Engineer: The target is a DsrE family protein from Micrococcales.

Target sequence: MSEQNKIAVVIYEPASGDISRVYRGLKTAAEFVEAGDDVAIVFDGSGVEALAALTDTSNPLHALLTSLKDDVRGACAYCATGHKVKDQLVAGGWPLLDQAAGEASIRDLVNEGRQVLNY

Starting minibinder, 91 residues: GLKEEFMREKRRRMRAKTDELLSRKNEPDFTEENVERMIREFFVELKEALREIADRMSPEDRREMYDHLDQYRDILIMSFHDFIRLERRRQ

Co-folded model of the target and the binder:
């Protein structure tokens, strides 16, 4: 049978001002999901702010995020605290990732055999 | 400021429209073509609703705000196209 790509889309881009890069990351993830590939989406660093912003239905990317909900692994816990969006992310039902000493583990994504695409 | 007032009203209306569209996701006419048309019509109405605020801005700020609306329209259309395609695959 045909082999499935395994990828991670890691979003670092904050949503402040210009959402183009967040859009490109999510659009790329959607392309792989539509193809039947194995996709993990992680919001890390300032990207935790993007996830918080996108959970608001006033954000034009909200519907796209919703369609990818099951492919979102989560957001860095330490970063969510530091960027003051932890409560908002928890309220939105998003997992907080802390496997690397309180942070999201990029190494885990690589150990899973994924190509990692950074945004 | 005027930009903040513009953005607040825009967000309020965007939220209402997005909630409406998502509530209709199981209707037979919830297609990429029809949803795109509804979004384009919504942004025409949105520009008209925000005209009074925009008219109080400098020409440069007004252009910036209208460019912002055009960008958000295009992204919203693409977002719902992907939503529809992905939801169909799950069914």
């Amino acid at each position: 049978m045909s082999e499935q790509n395994k990828i991670a889309v890691v979003i670092y881009e904050p949503a402040s001002g210009d959402i183009s890069r967040v859009y490109r990351g999510l659009k790329t993830a959607a392309e792989f999901v539509e193809a039947g590939d194995d996709v993990a989406i992680v919001f890390d660093g300032s990207g935790v702010e993007a996830l918080a912003a996108l959970t608001d239905t006033s954000n034009p990317l909200h519907a796209l995020l919703t369609s990818l909900k099951d492919d979102v692994r989560g957001a860095c816990a330490y970063c969510a605290t530091g960027h003051k969006v932890k409560d908002q992310l928890v309220a939105g039902g998003w997992p907080l990732l802390d496997q690397a000493a309180g942070e999201a583990s990029i190494r885990d994504l690589v150990n899973e055999g994924r190509q990692v695409l950074n945004y | 400021g005027l930009k903040e007032e513009f953005m607040r009203e825009k967000r309020r209306r965007m939220r209402a429209k997005t909630d409406e569209l998502l509530s209709r996701k199981n209707e037979p006419d919830f297609t990429e073509e029809n949803v795109e048309r509804m979004i384009r019509e919504f942004f025409v109405e949105l520009k008209e609703a925000l005209r009074e605020i925009a008219d109080r801005m400098s020409p440069e700020d007004r252009r910036e705000m209208y460019d912002h609306l055009d960008q958000y329209r295009d992204i919203l259309i693409m977002s719902f196209h992907d939503f529809i395609r992905l939801e169909r695959r799950r069914q």

Where is the site?

Analyst: It spans the target's helical residues from Ile19 to Glu34 and from Leu61 to Leu68, plus a loop from Asp56 to Pro60. The binder meets it with helices 1 and 3. All structures and effects on binding here are computed, and none has been checked by experiment.

Engineer: Round 1 is R15L, in helix 1. The binder's Arg15 forms a salt bridge with target Asp56 and rests against Ser58. What happens?

Analyst: The change is expected to reduce affinity sharply. Leu15 touches target Thr57 and Ser58 but cannot pair with a charge. Binder Arg11 takes over the bridge, while binder Asp19 loses its hydrogen bond to Thr57. The loop probably prefers the original polar arrangement.

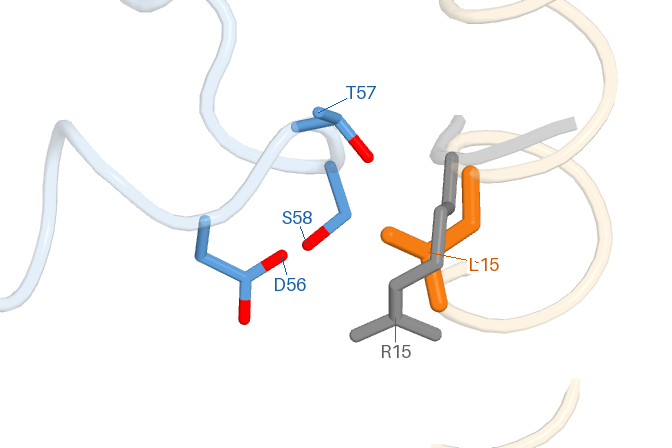
R15L beside target Asp56, Thr57 and Ser58, with the old side chain gray, the new one orange and target residues blue. Throughout, dashed lines are the polar contacts of just the one model drawn; a bond that most other predictions lack is treated as absent in the text.

Engineer: Round 2 is Y72W+S79R, in helix 3. Tyr72 contacts target Ile19 and Pro60, and Ser79 hydrogen-bonds to the backbone of Pro60 and Leu64.

Analyst: Together they are expected to reduce affinity greatly. No reliable binding arrangement emerges. The larger side chains may crowd the interface, but neither can be blamed individually.

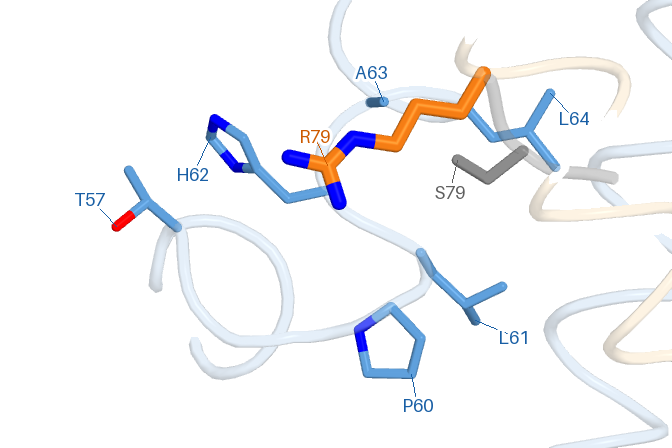
S79R with target Thr57 and Pro60 through Leu64.

Engineer: What about M14N in round 3? Met14, in helix 1, lies against target Ser58 and Pro60.

Analyst: It is expected to reduce affinity. Asn14 only grazes target Thr57 and Ser58. Although binder Arg15 gains a hydrogen bond to Ser58, losing the nonpolar cover over Pro60 likely matters more.

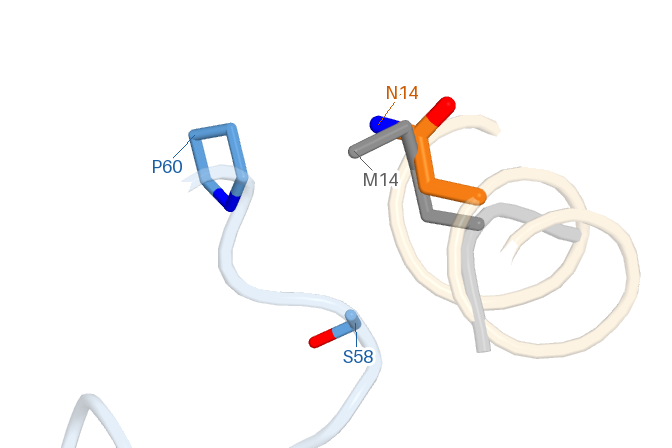
M14N near target Ser58 and Pro60.

Engineer: Round 4 is F80K, replacing a helix 3 ring that sits on target Ala63.

Analyst: Lysine there is expected to reduce affinity severely. The binder cannot be placed with confidence, so contacts offer no explanation. A charge may be poorly tolerated beside alanine's methyl group.

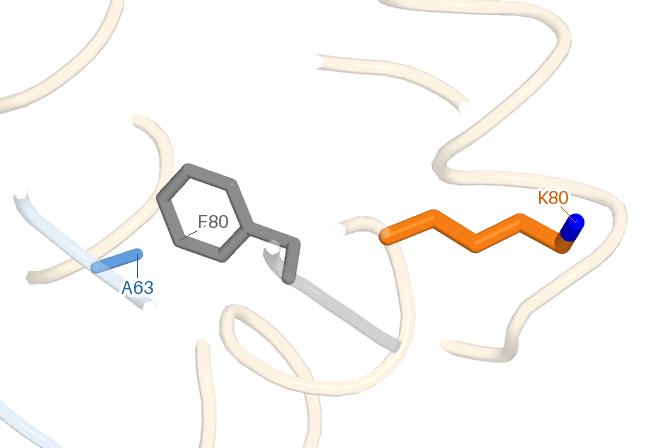
F80K beside target Ala63.

Engineer: Round 5 is R15L+F83R. Arg15 bridges to target Asp56, and Phe83, in helix 3, touches target Ala63, Thr66 and Ser67.

Analyst: This pair is expected to reduce affinity greatly. Arg83 hydrogen-bonds to Thr66 and the Ala63 backbone, while the Asp56 bridge again passes to binder Arg11. R15L alone already carries a large predicted cost, so the effect of F83R is unclear.

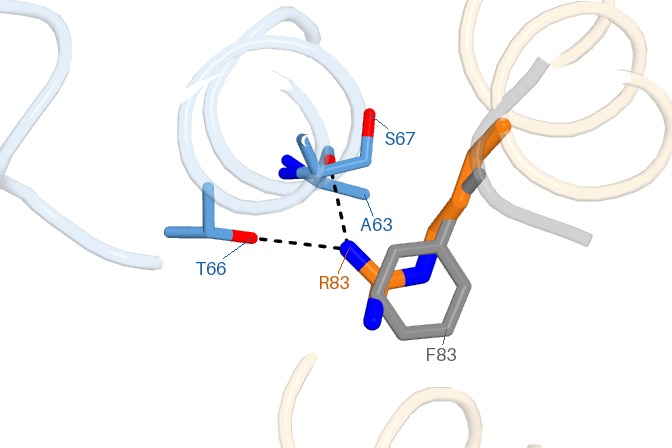
F83R with target Ala63, Thr66 and Ser67.

Engineer: In round 6, M78G replaces a helix 3 methionine that leans on target Tyr23. How does it fare?

Analyst: It is expected to enhance affinity, and the variant becomes the running best. Gly78 hardly reaches Tyr23, but binder Ile75 now meets that ring. Removing bulk may let the helix settle more comfortably, even though binder Asp82 loses its packing against target Lys27.

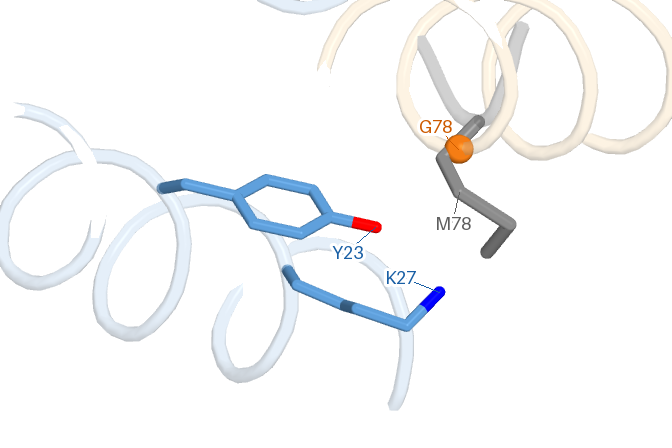
M78G near target Tyr23 and Lys27.

Engineer: With M78G carried forward, round 7 is T18Y. Thr18, in helix 1, touches target Thr57 and hydrogen-bonds to its backbone.

Analyst: The change is expected to reduce affinity steeply. Tyr18 makes hydrogen bonds to the target backbone at Asn59, Pro60, His62 and Ala63, but binder Met14 loses contact with Pro60. Despite its added contacts, the large ring may disturb the fit of its neighbours.

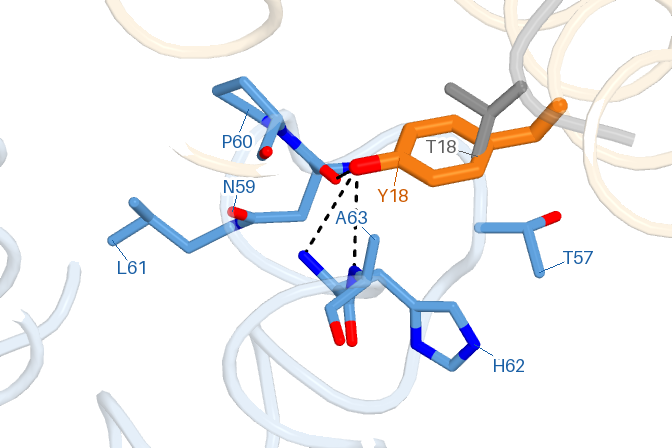
T18Y with target Thr57 and Asn59 through Ala63.

Engineer: Round 8 is I75F+S79G, both in helix 3. Ile75 nestles among target Ile19, Tyr23, Pro60 and Leu61. Ser79 touches Leu61 as well as making its backbone hydrogen bonds.

Analyst: The combination is expected to reduce affinity. Phe75 reaches target Ser20 but loses Leu61, and Gly79 gives up the hydrogen bonds, merely brushing target Tyr23 and Leu64. Either change could be responsible.

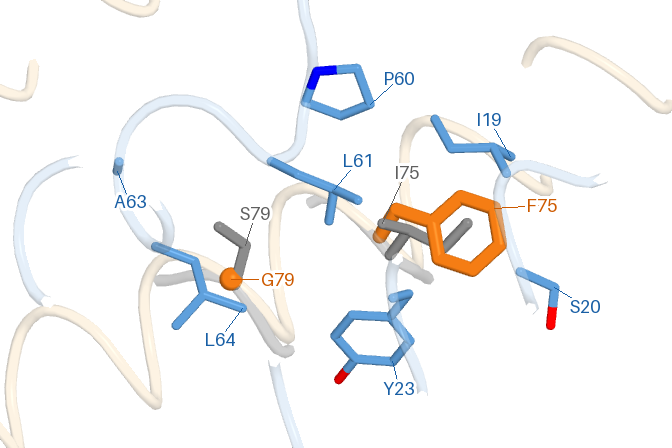
I75F+S79G amid target Ile19, Ser20, Tyr23, Pro60, Leu61 and Leu64.

Engineer: Round 9 is S79N alone, at the serine that bonds to the backbone of target Pro60 and Leu64.

Analyst: Asparagine is expected to reduce affinity by a wide margin. It still touches target Leu61 and bonds to Leu64, but the Pro60 bond disappears, as does binder Arg11's contact with target Ser58. This spot seems to need serine's short reach as well as its polarity.

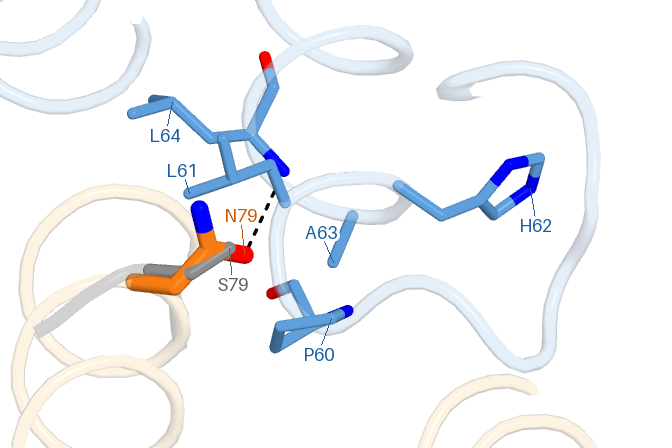
S79N beside target Pro60 through Leu64.

Engineer: And G78F in round 10? Gly78 has only a glancing contact with target Tyr23.

Analyst: That is expected to reduce affinity. Phe78 does lie against Tyr23, as methionine does, yet both rank below glycine. Leaving room for the target's ring appears more useful than contacting it from here.

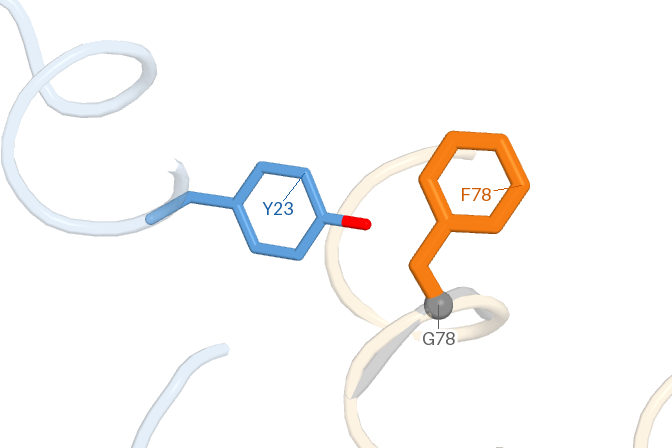
G78F next to target Tyr23.

Engineer: Round 11 is I75V, at the isoleucine touching target Ile19, Tyr23, Pro60 and Leu61.

Analyst: Valine is expected to reduce affinity. It loses Ile19 while keeping the others, which suggests that isoleucine's extra carbon helps span this hydrophobic patch.

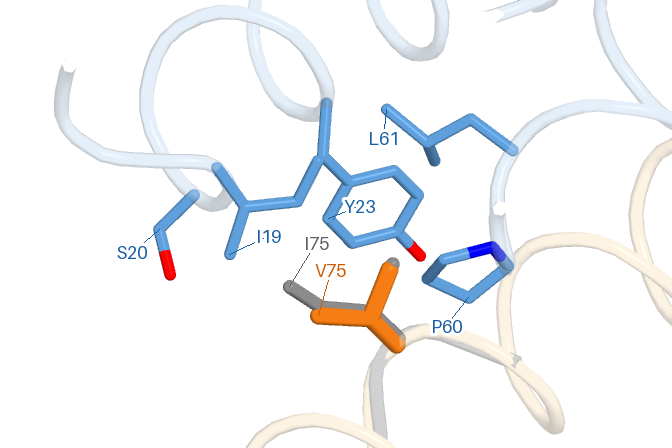
I75V with target Ile19, Ser20, Tyr23, Pro60 and Leu61.

Engineer: Round 12 is R11E+R90K. Arg11, in helix 1, touches target Ser58. Arg90, at the end of helix 3, has no lasting target contact in the running best.

Analyst: Jointly they are expected to enhance affinity, so both enter the running best. Glu11 stays against Ser58, and Lys90 hydrogen-bonds to the backbone of target Ser67. That bond or the charge reversal could help, but their contributions cannot be separated.

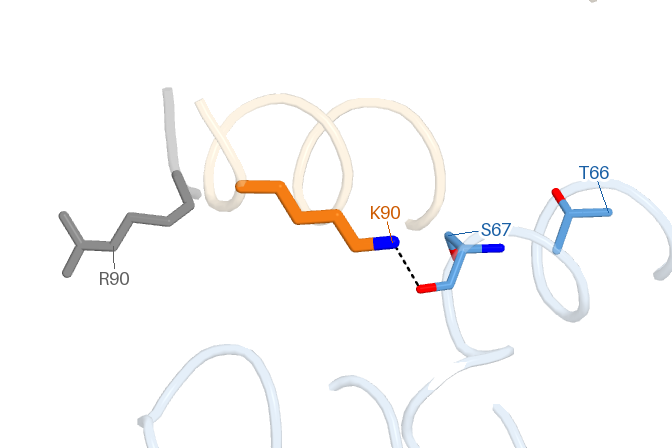
R90K near target Thr66 and Ser67.

Engineer: Round 13 is D82L, in helix 3. Asp82 forms a salt bridge with target Lys27, touches Ala30 and Leu64, and lies near Glu34.

Analyst: Leucine is expected to enhance affinity, and it joins the running best. It fits against Lys27, Ala30 and Leu64. Binder Arg89 also gains a hydrogen bond to the backbone of target Val33, though binder Leu86 loses some packing. Nonpolar contact and relief of the repulsion from Glu34 probably outweigh the lost bridge.

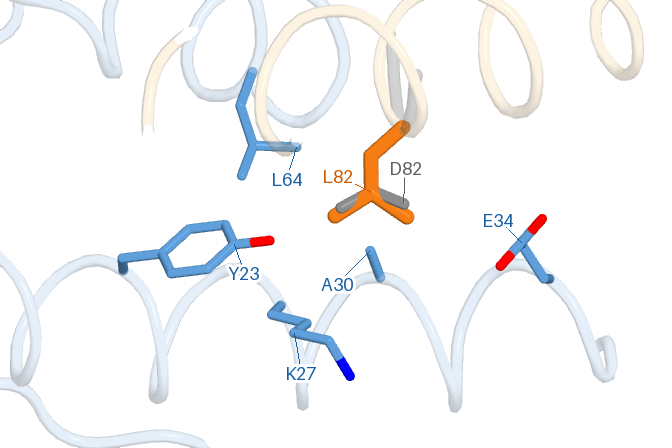
D82L among target Tyr23, Lys27, Ala30, Glu34 and Leu64.

Engineer: What does E11D do in round 14? Glu11 rests on target Ser58.

Analyst: It is expected to leave affinity about the same, so Glu11 stays. Asp11 touches Ser58 too, suggesting that the length of this acidic side chain matters little.

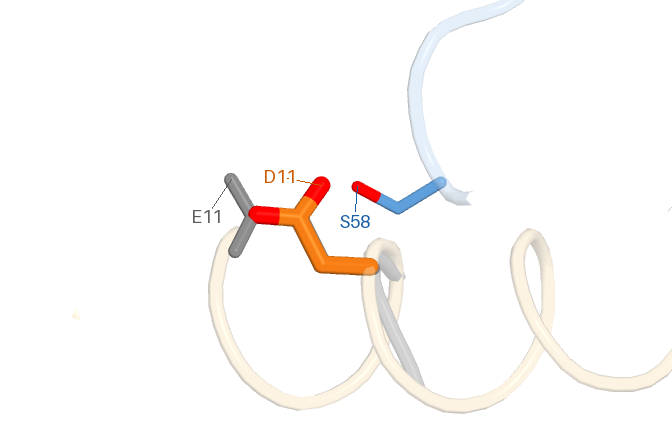
E11D beside target Ser58.

Engineer: Round 15 is L76M. Leu76, in helix 3, contacts target Pro60.

Analyst: Predicted affinity is essentially unchanged, and Leu76 is retained. Met76 covers the same proline, so either nonpolar side chain seems adequate.

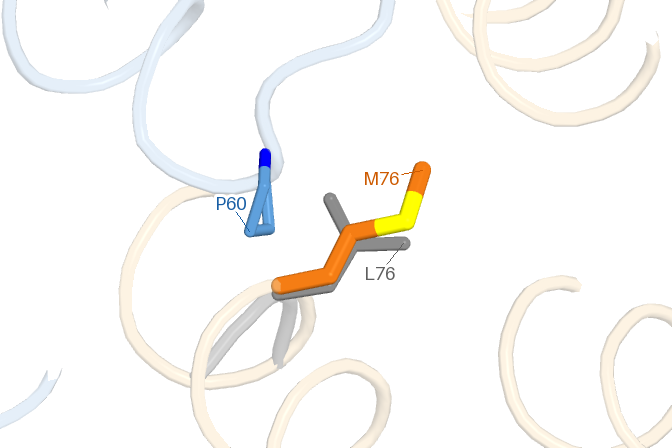
L76M beside target Pro60.

Engineer: Round 16 is M14N+G78I. Met14 sits on target Pro60, and Gly78 skims target Tyr23.

Analyst: These changes are expected to reduce affinity sharply. The complex has no dependable modelled arrangement. The result fits the earlier costs of Asn14 and of bulk at binder position 78, although G78I is not assessed alone.

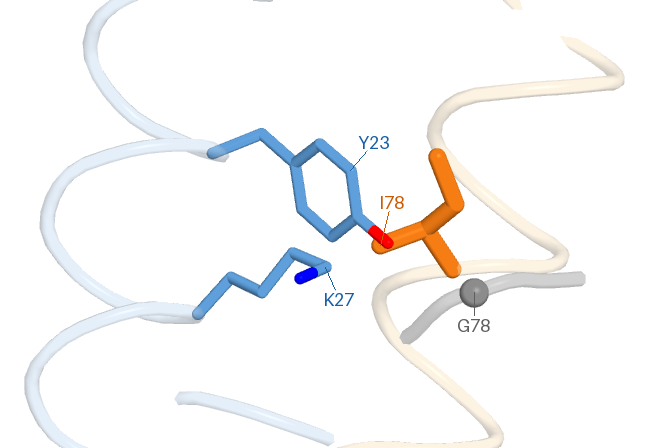
G78I near target Tyr23 and Lys27, with the variant laid onto the earlier design's pose.

Engineer: Round 17 is G1S+L76M. Gly1, in a loop at the binder's start, makes no consistent target contact, and Leu76 touches target Pro60.

Analyst: Affinity is expected to hold roughly steady, and neither change is kept. Ser1 also lacks a stable contact and Met76 again meets Pro60, which probably explains the similarity.

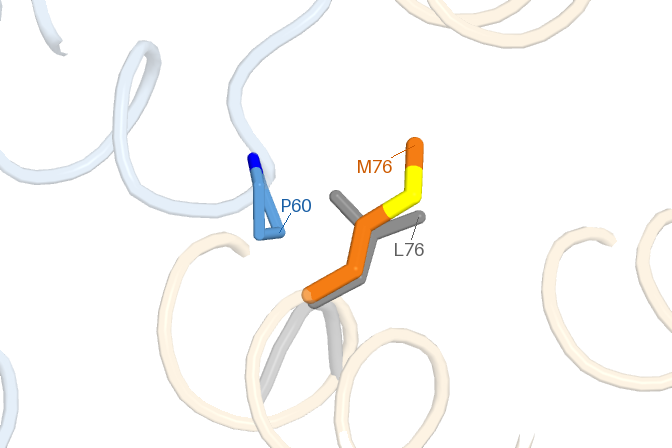
L76M with target Pro60.

Engineer: Which design ranks highest overall?

Analyst: The one from round 13, carrying R11E+M78G+D82L+R90K. These changes are expected to enhance affinity greatly over the start, and the interface is predicted with confidence.

Its sequence: GLKEEFMREKERRMRAKTDELLSRKNEPDFTEENVERMIREFFVELKEALREIADRMSPEDRREMYDHLDQYRDILIGSFHLFIRLERRKQ

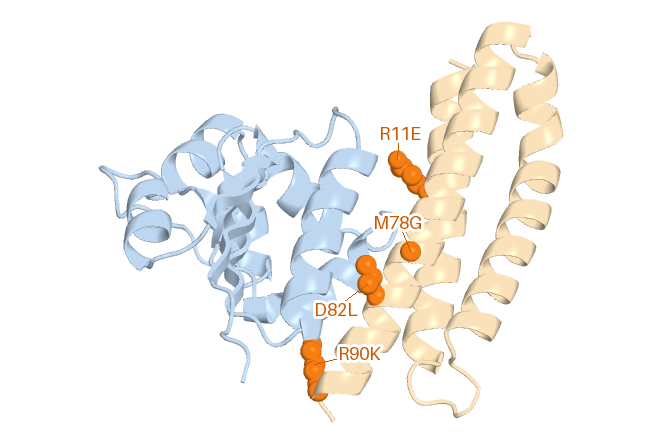
The whole final complex, with the target pale blue, the binder pale orange and side chains that differ from the start as orange spheres.

Engineer: What does this target want from a binder?

Analyst: The predictions favor a closely fitted, largely nonpolar face on helix 3. Binder Ile75 spans target Ile19, Tyr23, Pro60 and Leu61, while binder Tyr72 and a leucine or methionine at 76 also cover Pro60. Binder Phe80 and Phe83 meet target Ala63, and leucine suits position 82 better than aspartate. Between these, small residues do best: glycine at 78 beside target Tyr23, and serine at 79 bonding to the target backbone.

On helix 1, they favor nonpolar Met14 against target Pro60, positive Arg15 paired with target Asp56, and compact, polar Thr18 at target Thr57. At the other end of the site, binder Leu86 supplies packing, Arg85 pairs with target Glu34, and Arg89 and Lys90 bond to the target backbone, though none of these is varied alone.

In the binder, the predictions argue against bulk at 18, 78 or 79, a shorter side chain at 75, polar or charged replacements at 14 or 80, and giving up the charge at 15.